# Designing a helical minibinder against a Moraxella DUF3168 protein

A surface rich in proline, glycine and small polar residues offers a binder few large side chains to grip. That was the problem posed by this largely helical site on a DUF3168 domain-containing protein from Moraxella. All structures and changes in binding described here were computed, not measured in the lab.

Target sequence: MNLGQQLYPILSPLVGGRVFPMQRWEGADSANPYIIYSKVSSIPDNTMDGFSGHEYVRVQIDIYHEDYDELDALAIQVIDAISTGIPLSEFLNRQELPDDDTGLYRQSMDWQLWTST

Starting binder: QSEEERLIELMKSQVEELRSLREQIERIAGADSEVGMNAAITHDLAASLLEMILENGASEDQLRKVANLFQAQVNFVRGELEKLQQ

Computed backbone of the complex, before any changes:
């Protein structure tokens, strides 16, 4: 089960299914809010490893919204949903980014996730 | 019944509801459709998380969070089914 298949059931309820890899492509649902995920790096779990078939994946999650305060509330919901839905997840940080390419407010988060590959 | 037992029974019913919604979506849109595959993955992952909780235990606070997540998933998948039935 790939990263997107794992994240979609967790994140889709928060944004009406608007969860996309890398970028929101033309022709996709253009409504807001929406979420972008990107696999930044992965390290196979080869240590100690009776648990083969998993890897630690560093993931960047970007959330976009028209409203600043609603974006912050959404970020908290995303953190709670990932922490709950992926028990071995680790939230690393988040930051606010001004991103006028979209005209929307943006927060970016970094996660370390333990995923099945 | 303890609150923990109540939350576990709730999560069992939520996973069964996801199964029921999945089956209805598959009947209308097909198991190979995007919406059918997403409903199947949602059900499978919720069931897997519940199994992990039953095997390893969880605090009452964690059980509440999982039940909230499962309810959000049920509500979303039900909405997808309703779109297909319009």
């Amino acid at each position: 089960m790939n990263l997107g298949q794992q994240l979609y059931p967790i994140l889709s309820p928060l944004v009406g299914g608007r969860v996309f890899p890398m970028q929101r492509w033309e022709g996709a649902d253009s409504a807001n809010p929406y979420i972008i995920y990107s696999k930044v790096s992965s390290i196979p779990d080869n240590t100690m490893d009776g648990f083969s078939g998993h890897e630690y994946v560093r993931v960047q999650i970007d959330i976009y919204h028209e409203d600043y305060d609603e974006l912050d509330a959404l970020a908290i919901q995303v953190i709670d949903a990932i922490s709950t839905g992926i028990p071995l997840s680790e939230f690393l940080n988040r930051q606010e980014l001004p991103d006028d390419d979209t005209g929307l407010y943006r927060q970016s988060m970094d996660w370390q996730l333990w995923t099945s590959t | 019944q303890s609150e923990e037992e109540r939350l576990i029974e709730l999560m069992k019913s939520q996973v069964e509801e996801l199964r029921s919604l999945r089956e209805q979506i598959e009947r209308i849109a097909g198991a190979d459709s995007e919406v059918g595959m997403n409903a199947a993955i949602t059900h499978d992952l919720a069931a897997s998380l519940l199994e992990m909780i039953l095997e390893n235990g969880a605090s009452e606070d964690q059980l509440r969070k999982v039940a909230n997540l499962f309810q959000a998933q049920v509500n979303f998948v039900r909405g997808e089914l309703e779109k297909l039935q319009q």

The binder met the target through its second and third helices. Each candidate was made from the incumbent, the best design up to that point. Target residues are identified as such; all others belong to the binder.

## 1. Leu49Ala/Lys65Trp/Gln73Leu

Leu49 grazed target Thr84, Gly85 and Pro87. Lys65 formed a salt bridge with target Asp80 and lay against Thr84, while Gln73 hydrogen-bonded to the backbone of target Pro9. Predicted affinity fell sharply, and the candidate could not be placed reliably. Losing two polar interactions was a plausible cause, although the changes were not separated.

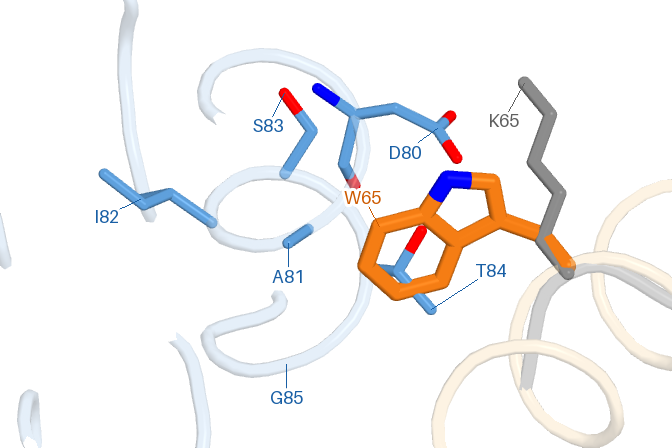
Lys65Trp is overlaid on the earlier pose near target Asp80 and Thr84, with the old side chain gray, the new one orange and target residues blue. Each close-up shows one of several predicted models, with close polar atoms joined by dashes; a bond that most other predictions lack is treated as absent in the text.

## 2. Ile41Leu/Leu69Phe/Phe76Pro

Ile41 touched target Gln5 and Pro9, Leu69 met target Thr84, and Phe76 covered target Tyr8, Ser12, Pro13, Gly16 and Gly17. Replacing them brought a large fall in predicted affinity. No dependable pose emerged. Proline lacks the backbone NH that helices use for hydrogen bonding, so it may have distorted helix 3 besides removing a broad contact.

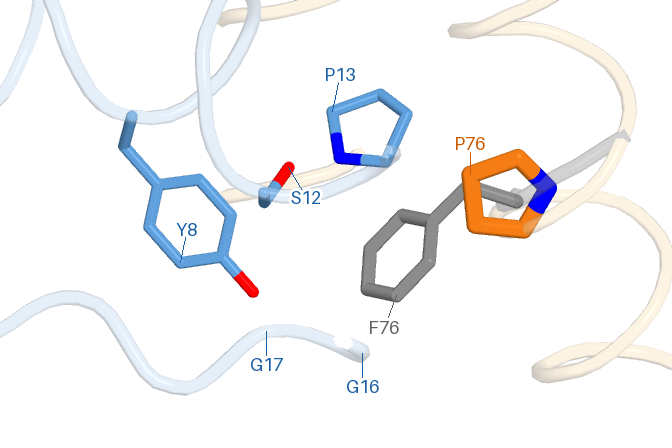
Phe76Pro is superimposed on the earlier pose beside target Ser12, Pro13 and Gly16.

## 3. Thr42Ile

Thr42, on helix 2, rested against target Pro9. With isoleucine there, predicted affinity rose, and the candidate became the incumbent. Ile42 reached target Tyr8 as well as Pro9. Elsewhere, Asn38 gained a hydrogen bond to target Tyr8, and Ala72 met target Pro13. In this background, the larger, nonpolar side chain probably settled better against the two rings.

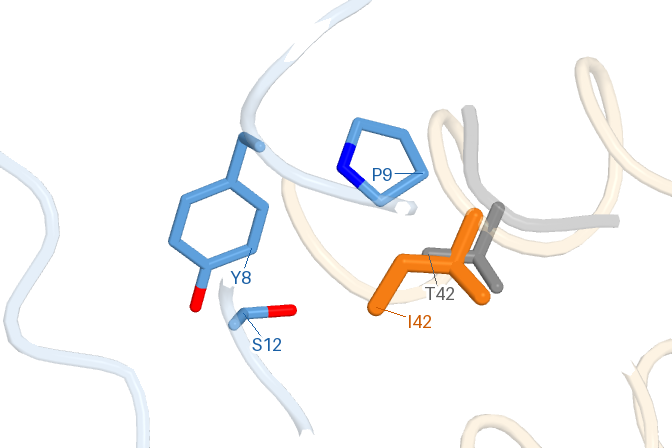
Thr42Ile is shown with target Tyr8, Pro9 and Ser12.

## 4. Asn38Val/Ile42Ala/Leu49Ile

Asn38 hydrogen-bonded to target Tyr8, Ile42 contacted target Tyr8 and Pro9, and Leu49 leaned on target Pro87. Predicted affinity dropped steeply, leaving the binding geometry uncertain. Valine's side chain cannot hydrogen-bond and alanine has little reach, so together they may have loosened the hold on target Tyr8.

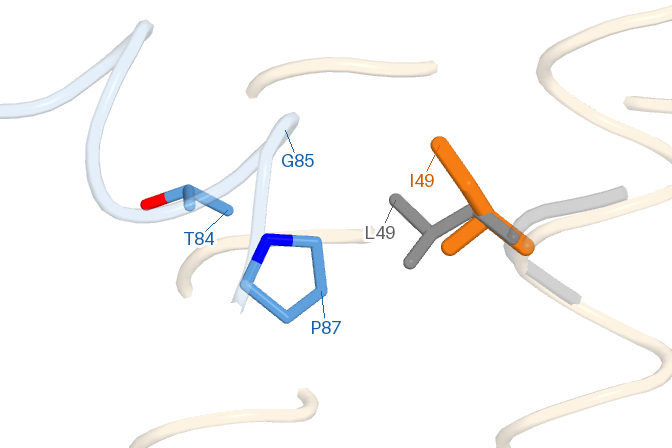
Leu49Ile is laid onto the earlier pose near target Thr84, Gly85 and Pro87.

## 5. Leu10Glu/Leu45Tyr/Gln62Lys

The binder's Leu10, on helix 1, had no persistent target contact. Leu45 sat against target Met1, Pro9 and Ile10, and Gln62 brushed target Thr84. Predicted affinity rose, and all three changes were carried forward alongside Ile42.

Tyr45 kept the leucine's partners, added target Gln6 and Gly85, and hydrogen-bonded to that glycine's backbone. Lys62 bonded to the backbone of target Thr84, while Glu10 stayed out of the interface. Gln73 gained packing against target Pro9, but Val66 and Leu69 lost theirs against target Thr84. The ring's wider reach, the lysine's bond or both could explain the gain.

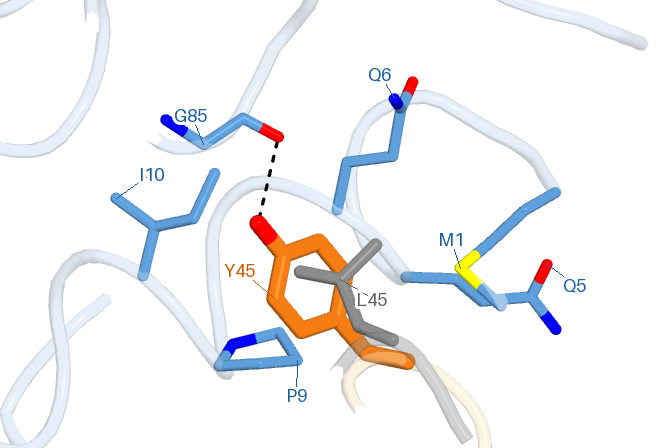
Leu45Tyr appears among target Met1, Gln6, Pro9, Ile10 and Gly85.

## 6. Ser48Pro/Lys62Val/Phe76Pro

Ser48 skimmed target Met1, Lys62 bonded to the backbone of target Thr84, and Phe76 covered target Ser12, Pro13, Gly16 and Gly17. The result was a steep fall in predicted affinity, with no reliable placement. A proline in each binding helix probably disturbed the fold, and valine could not supply the lysine's hydrogen bond.

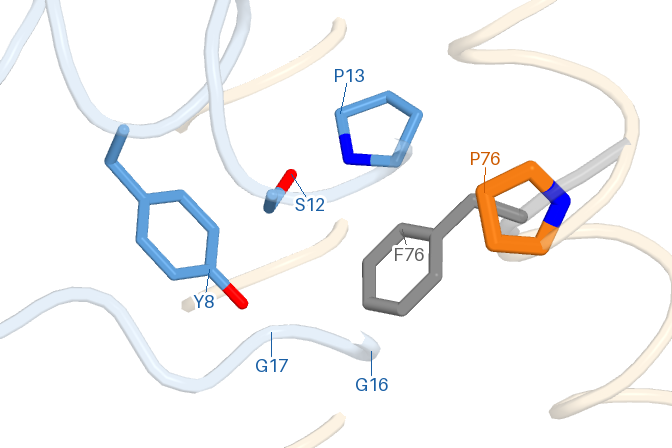
Phe76Pro is overlaid on the earlier pose by target Ser12, Pro13, Gly16 and Gly17.

## 7. Phe76His

Phe76 lay across target Ser12, Pro13, Gly16 and Gly17. Histidine left predicted affinity about level, and the incumbent was kept. His76 retained all these partners except target Gly17, suggesting that a smaller, more polar ring could cover the patch adequately.

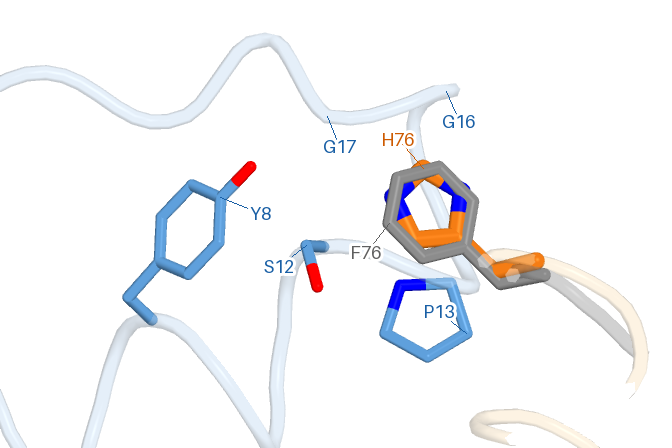
Phe76His is shown with target Ser12, Pro13, Gly16 and Gly17.

## 8. Met52Gly

Met52, on helix 2, touched target Pro87. Removing its side chain made little difference to predicted affinity, and the change was not adopted. Gly52 had no lasting contact, so the methionine's packing apparently contributed little.

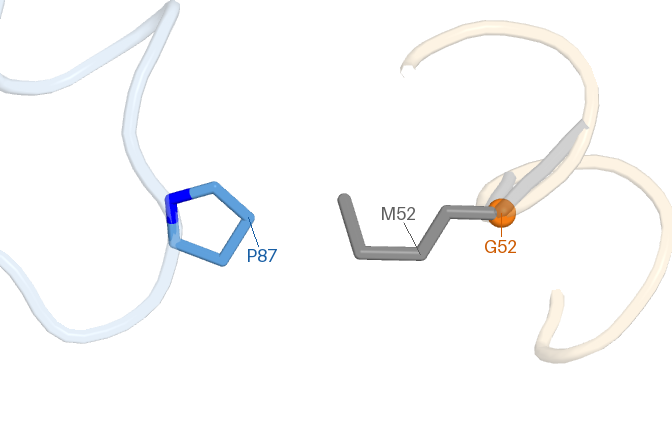
Met52Gly is shown beside target Pro87.

## 9. Asp44Glu

Asp44 made only glancing contact with target Met1. Predicted affinity held steady with glutamate, and the incumbent stood. Glu44 touched the same residue just as lightly, as might be expected when a peripheral side chain is lengthened without altering its charge.

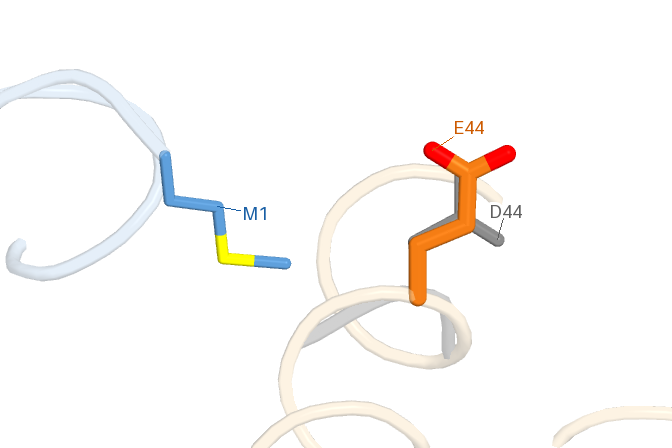
Asp44Glu appears next to target Met1.

## 10. Tyr45Phe

Tyr45 spanned target Met1, Gln6, Pro9, Ile10 and Gly85, hydrogen-bonding to the glycine's backbone. Without the hydroxyl, predicted affinity was essentially unchanged, and tyrosine was retained. Phe45 lost the bond but kept every packing partner, and Leu69 regained target Thr84. The ring therefore seemed to matter more than its hydrogen bond.

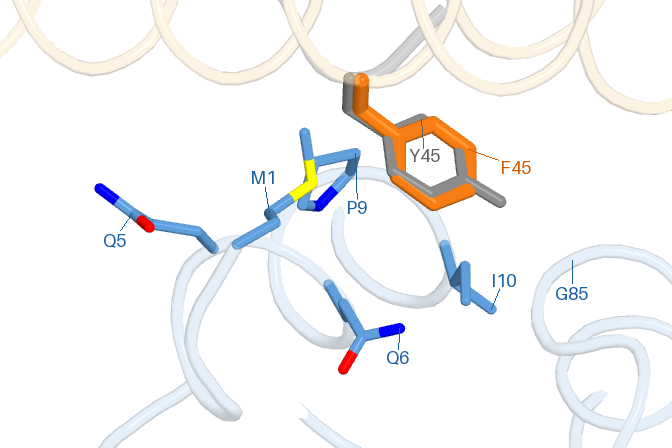
Tyr45Phe is shown among target Met1, Gln6, Pro9, Ile10 and Gly85.

## 11. Ser48Asp/Lys65Phe/Gln73Asp

Ser48 lightly touched target Met1, and Lys65 rested on target Thr84. Gln73 both packed against target Pro9 and bonded to its backbone. Predicted affinity fell heavily, and the pose was unresolved. Aspartate is shorter than glutamine and cannot donate a hydrogen bond to a backbone carbonyl, which may explain part of the loss.

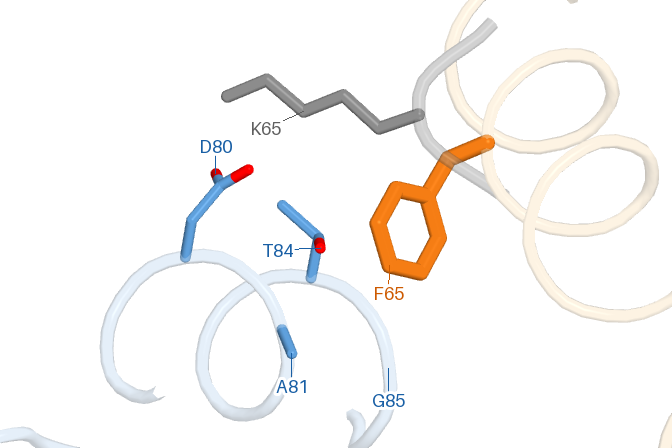
Lys65Phe is shown near target Asp80, Ala81, Thr84 and Gly85.

## 12. Tyr45Gln/Gln73Glu/Phe76Ser

Tyr45 bridged the target's N-terminal region and its Gly85, Gln73 bonded to target Pro9, and Phe76 covered the patch around target Pro13. This combination sent predicted affinity far below the incumbent's. No trustworthy contacts could be assigned, but losing two rings and a hydrogen-bond donor probably stripped away much of the interface.

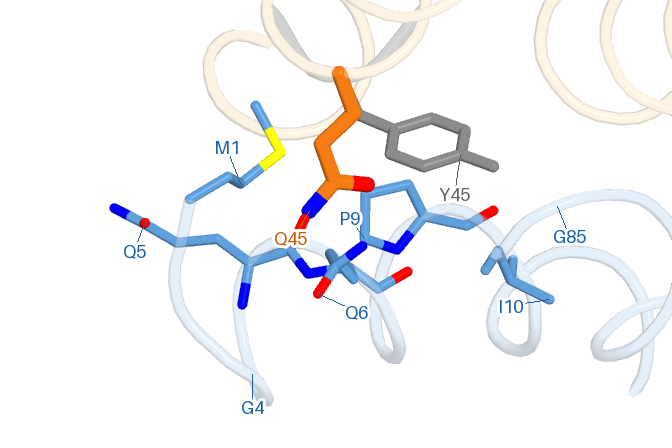
Tyr45Gln is superimposed on the earlier pose among target Met1, Gln6, Pro9 and Gly85.

## 13. Ile41Met/Ile42Thr/Met52Trp

Ile41 contacted target Gln5 and Pro9, Ile42 met target Tyr8 and Pro9, and Met52 touched target Pro87. Predicted affinity scarcely moved, so none of the changes was kept. Thr42 lost target Tyr8 while Met41 picked it up, and Trp52 stayed on target Pro87. Leu49 gained packing against target Gly85 and Pro87, and Lys62 bonded to the backbone of target Ser83. These extra contacts evidently brought no net advantage.

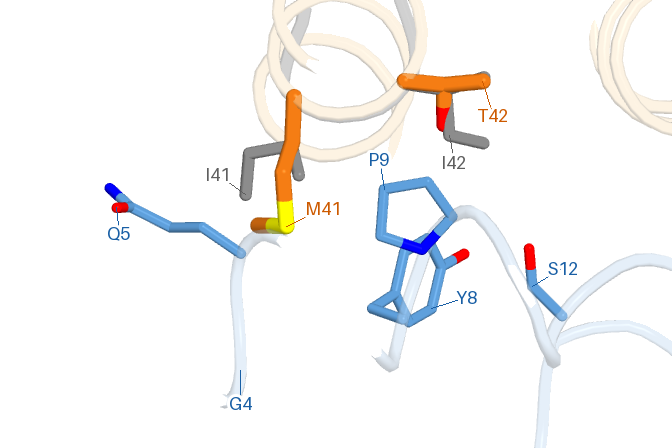
Ile41Met and Ile42Thr are shown with target Gln5, Tyr8 and Pro9.

## 14. Tyr45Asn/Leu49Phe/Gln73Glu

Tyr45 reached from target Met1 to Gly85, Leu49 grazed that glycine, and Gln73 bonded to the backbone of target Pro9. A large fall in predicted affinity followed, without a credible pose. Asparagine probably could not fill the ring's space, and glutamate lacks glutamine's donor group. The part played by Phe49 remained unknown.

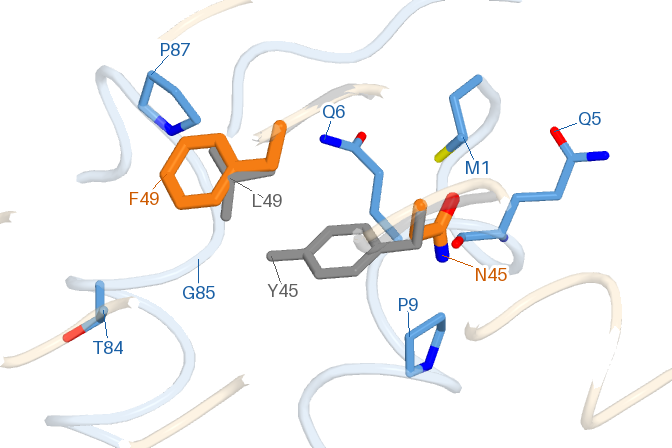
Tyr45Asn and Leu49Phe are overlaid on the earlier pose near target Met1, Pro9, Gly85 and Pro87.

## 15. Leu49Lys/Met52Ile/Lys65Arg

Leu49 brushed target Gly85, Met52 contacted target Pro87, and Lys65 lay against target Thr84. Predicted affinity stayed roughly the same, and the incumbent remained. Lys49 hydrogen-bonded to the backbone of target Gly85, and Leu69 reached target Ile10. However, Ile52 made no stable contact and Tyr45 lost its packing against target Gly85, so gains and losses may have cancelled.

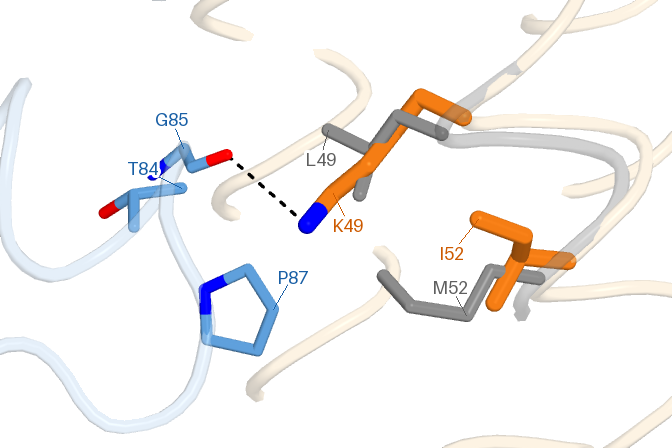
Leu49Lys and Met52Ile appear beside target Thr84, Gly85 and Pro87.

## 16. Ile42Lys/Leu49Trp/Lys65Ala

Ile42 sat against target Tyr8 and Pro9, Leu49 skimmed target Gly85, and Lys65 touched target Thr84. Predicted affinity fell markedly, and no well-defined complex resulted. A charge at a nonpolar contact, crowding by tryptophan and lost packing at position 65 were all possible causes.

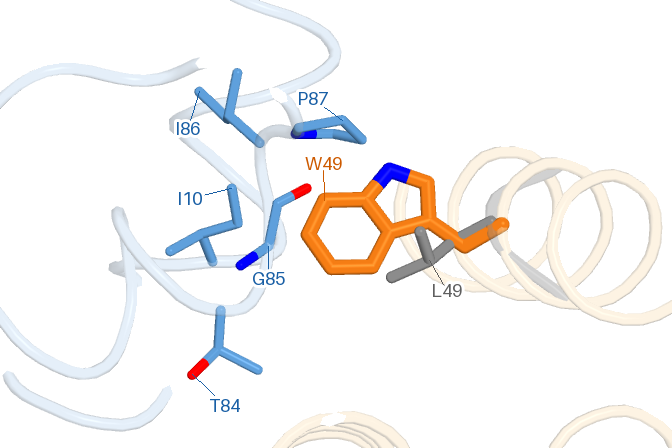
Leu49Trp is laid onto the earlier pose near target Ile10, Thr84, Gly85 and Pro87.

## 17. Ile42Thr

This change restored the starting residue where Ile42 contacted target Tyr8 and Pro9. No appreciable shift in predicted affinity followed, and isoleucine stayed. Thr42 touched only target Pro9. Isoleucine's earlier benefit thus appeared to depend on context, perhaps mattering less once Tyr45 and Lys62 were present.

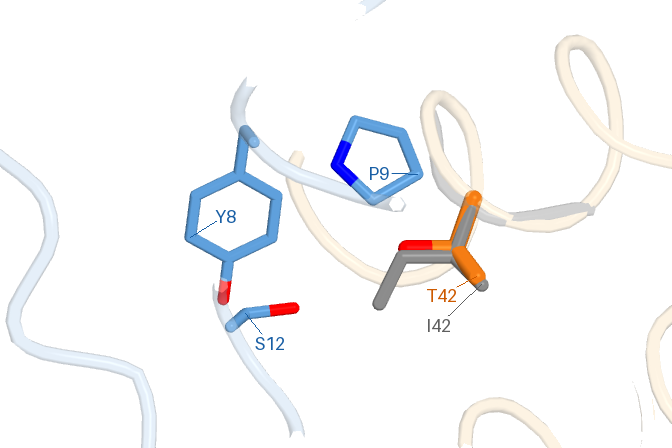
Ile42Thr is shown with target Tyr8, Pro9 and Ser12.

## 18. Ile41Met/Leu49Val/Phe76Tyr

Ile41 met target Gln5 and Pro9, Leu49 grazed target Gly85, and Phe76 covered target Ser12, Pro13, Gly16 and Gly17. The candidate roughly matched the incumbent in predicted affinity and did not replace it. Tyr76 kept the ring's contacts and hydrogen-bonded to target Tyr8, which Met41 also reached, while Leu69 gained target Ile10. Val49 had no lasting contact, and Gln73 lost its packing against target Pro9, possibly offsetting these additions.

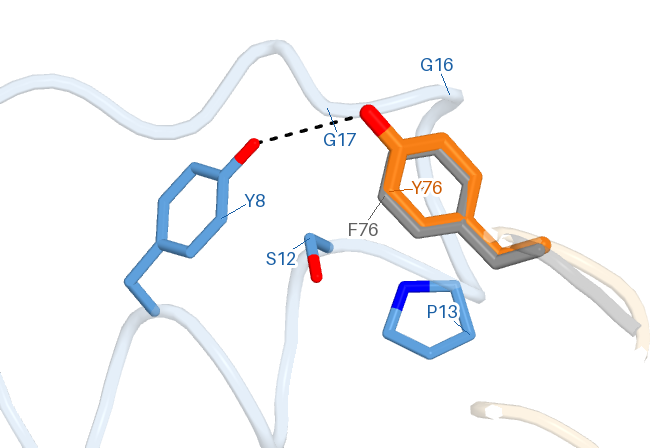
Phe76Tyr appears with target Tyr8, Ser12, Pro13, Gly16 and Gly17.

## 19. Asp44Leu/Tyr45Val/Phe76Gln

Asp44 lightly touched target Met1, Tyr45 spanned target Met1, Gln6, Pro9, Ile10 and Gly85, and Phe76 lay over the patch around target Pro13. Predicted affinity dropped sharply, and the binder's position became uncertain. Removing both rings was the likeliest cause, though their separate effects could not be distinguished.

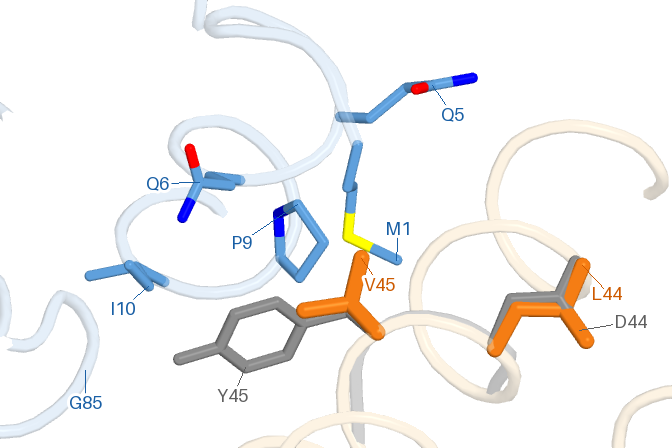
Tyr45Val and Asp44Leu are overlaid on the earlier pose near target Met1, Gln6, Pro9 and Gly85.

## The final design and what the target favored

The best design was candidate 5, carrying Leu10Glu/Thr42Ile/Leu45Tyr/Gln62Lys relative to the start. Its predicted affinity was far above the starting binder's, and its interface was modelled with confidence.

Final binder: QSEEERLIEEMKSQVEELRSLREQIERIAGADSEVGMNAAIIHDYAASLLEMILENGASEDKLRKVANLFQAQVNFVRGELEKLQQ

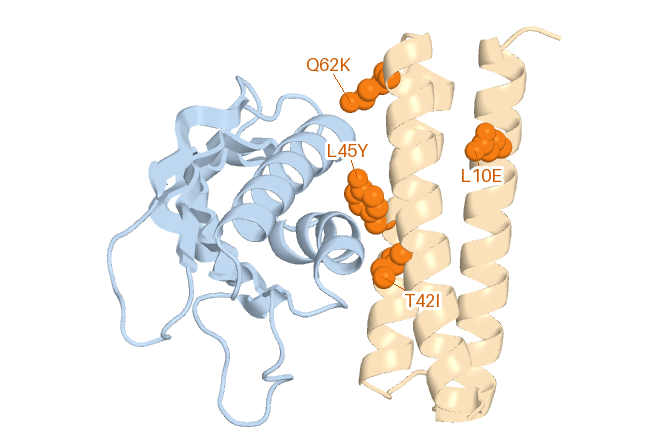
The whole final complex is shown with the target pale blue, the binder pale orange and the side chains that differ from the start as orange spheres.

The predictions favored flat rings at two binder positions. At 45, tyrosine or phenylalanine bridged the target's N-terminal region and its Gly85. At 76, phenylalanine, histidine or tyrosine covered the patch around target Pro13. Ile41 and Ile42 supplied nonpolar packing around target Pro9, although methionine at 41 and threonine at 42 were tolerated.

Hydrogen-bonding side chains completed the modelled interface: Asn38 to target Tyr8, Lys62 to the backbone of target Thr84, and Gln73 to the backbone of target Pro9. None was changed alone, but every candidate lacking Gln73 fared far worse. Lysine or arginine suited position 65, while position 52 accepted very different side chains.

The predictions argued against prolines in the binding helices, small or polar nonaromatic replacements for the two rings, and acidic or nonpolar residues at 73. These warnings all came from combined changes, so each remained an inference.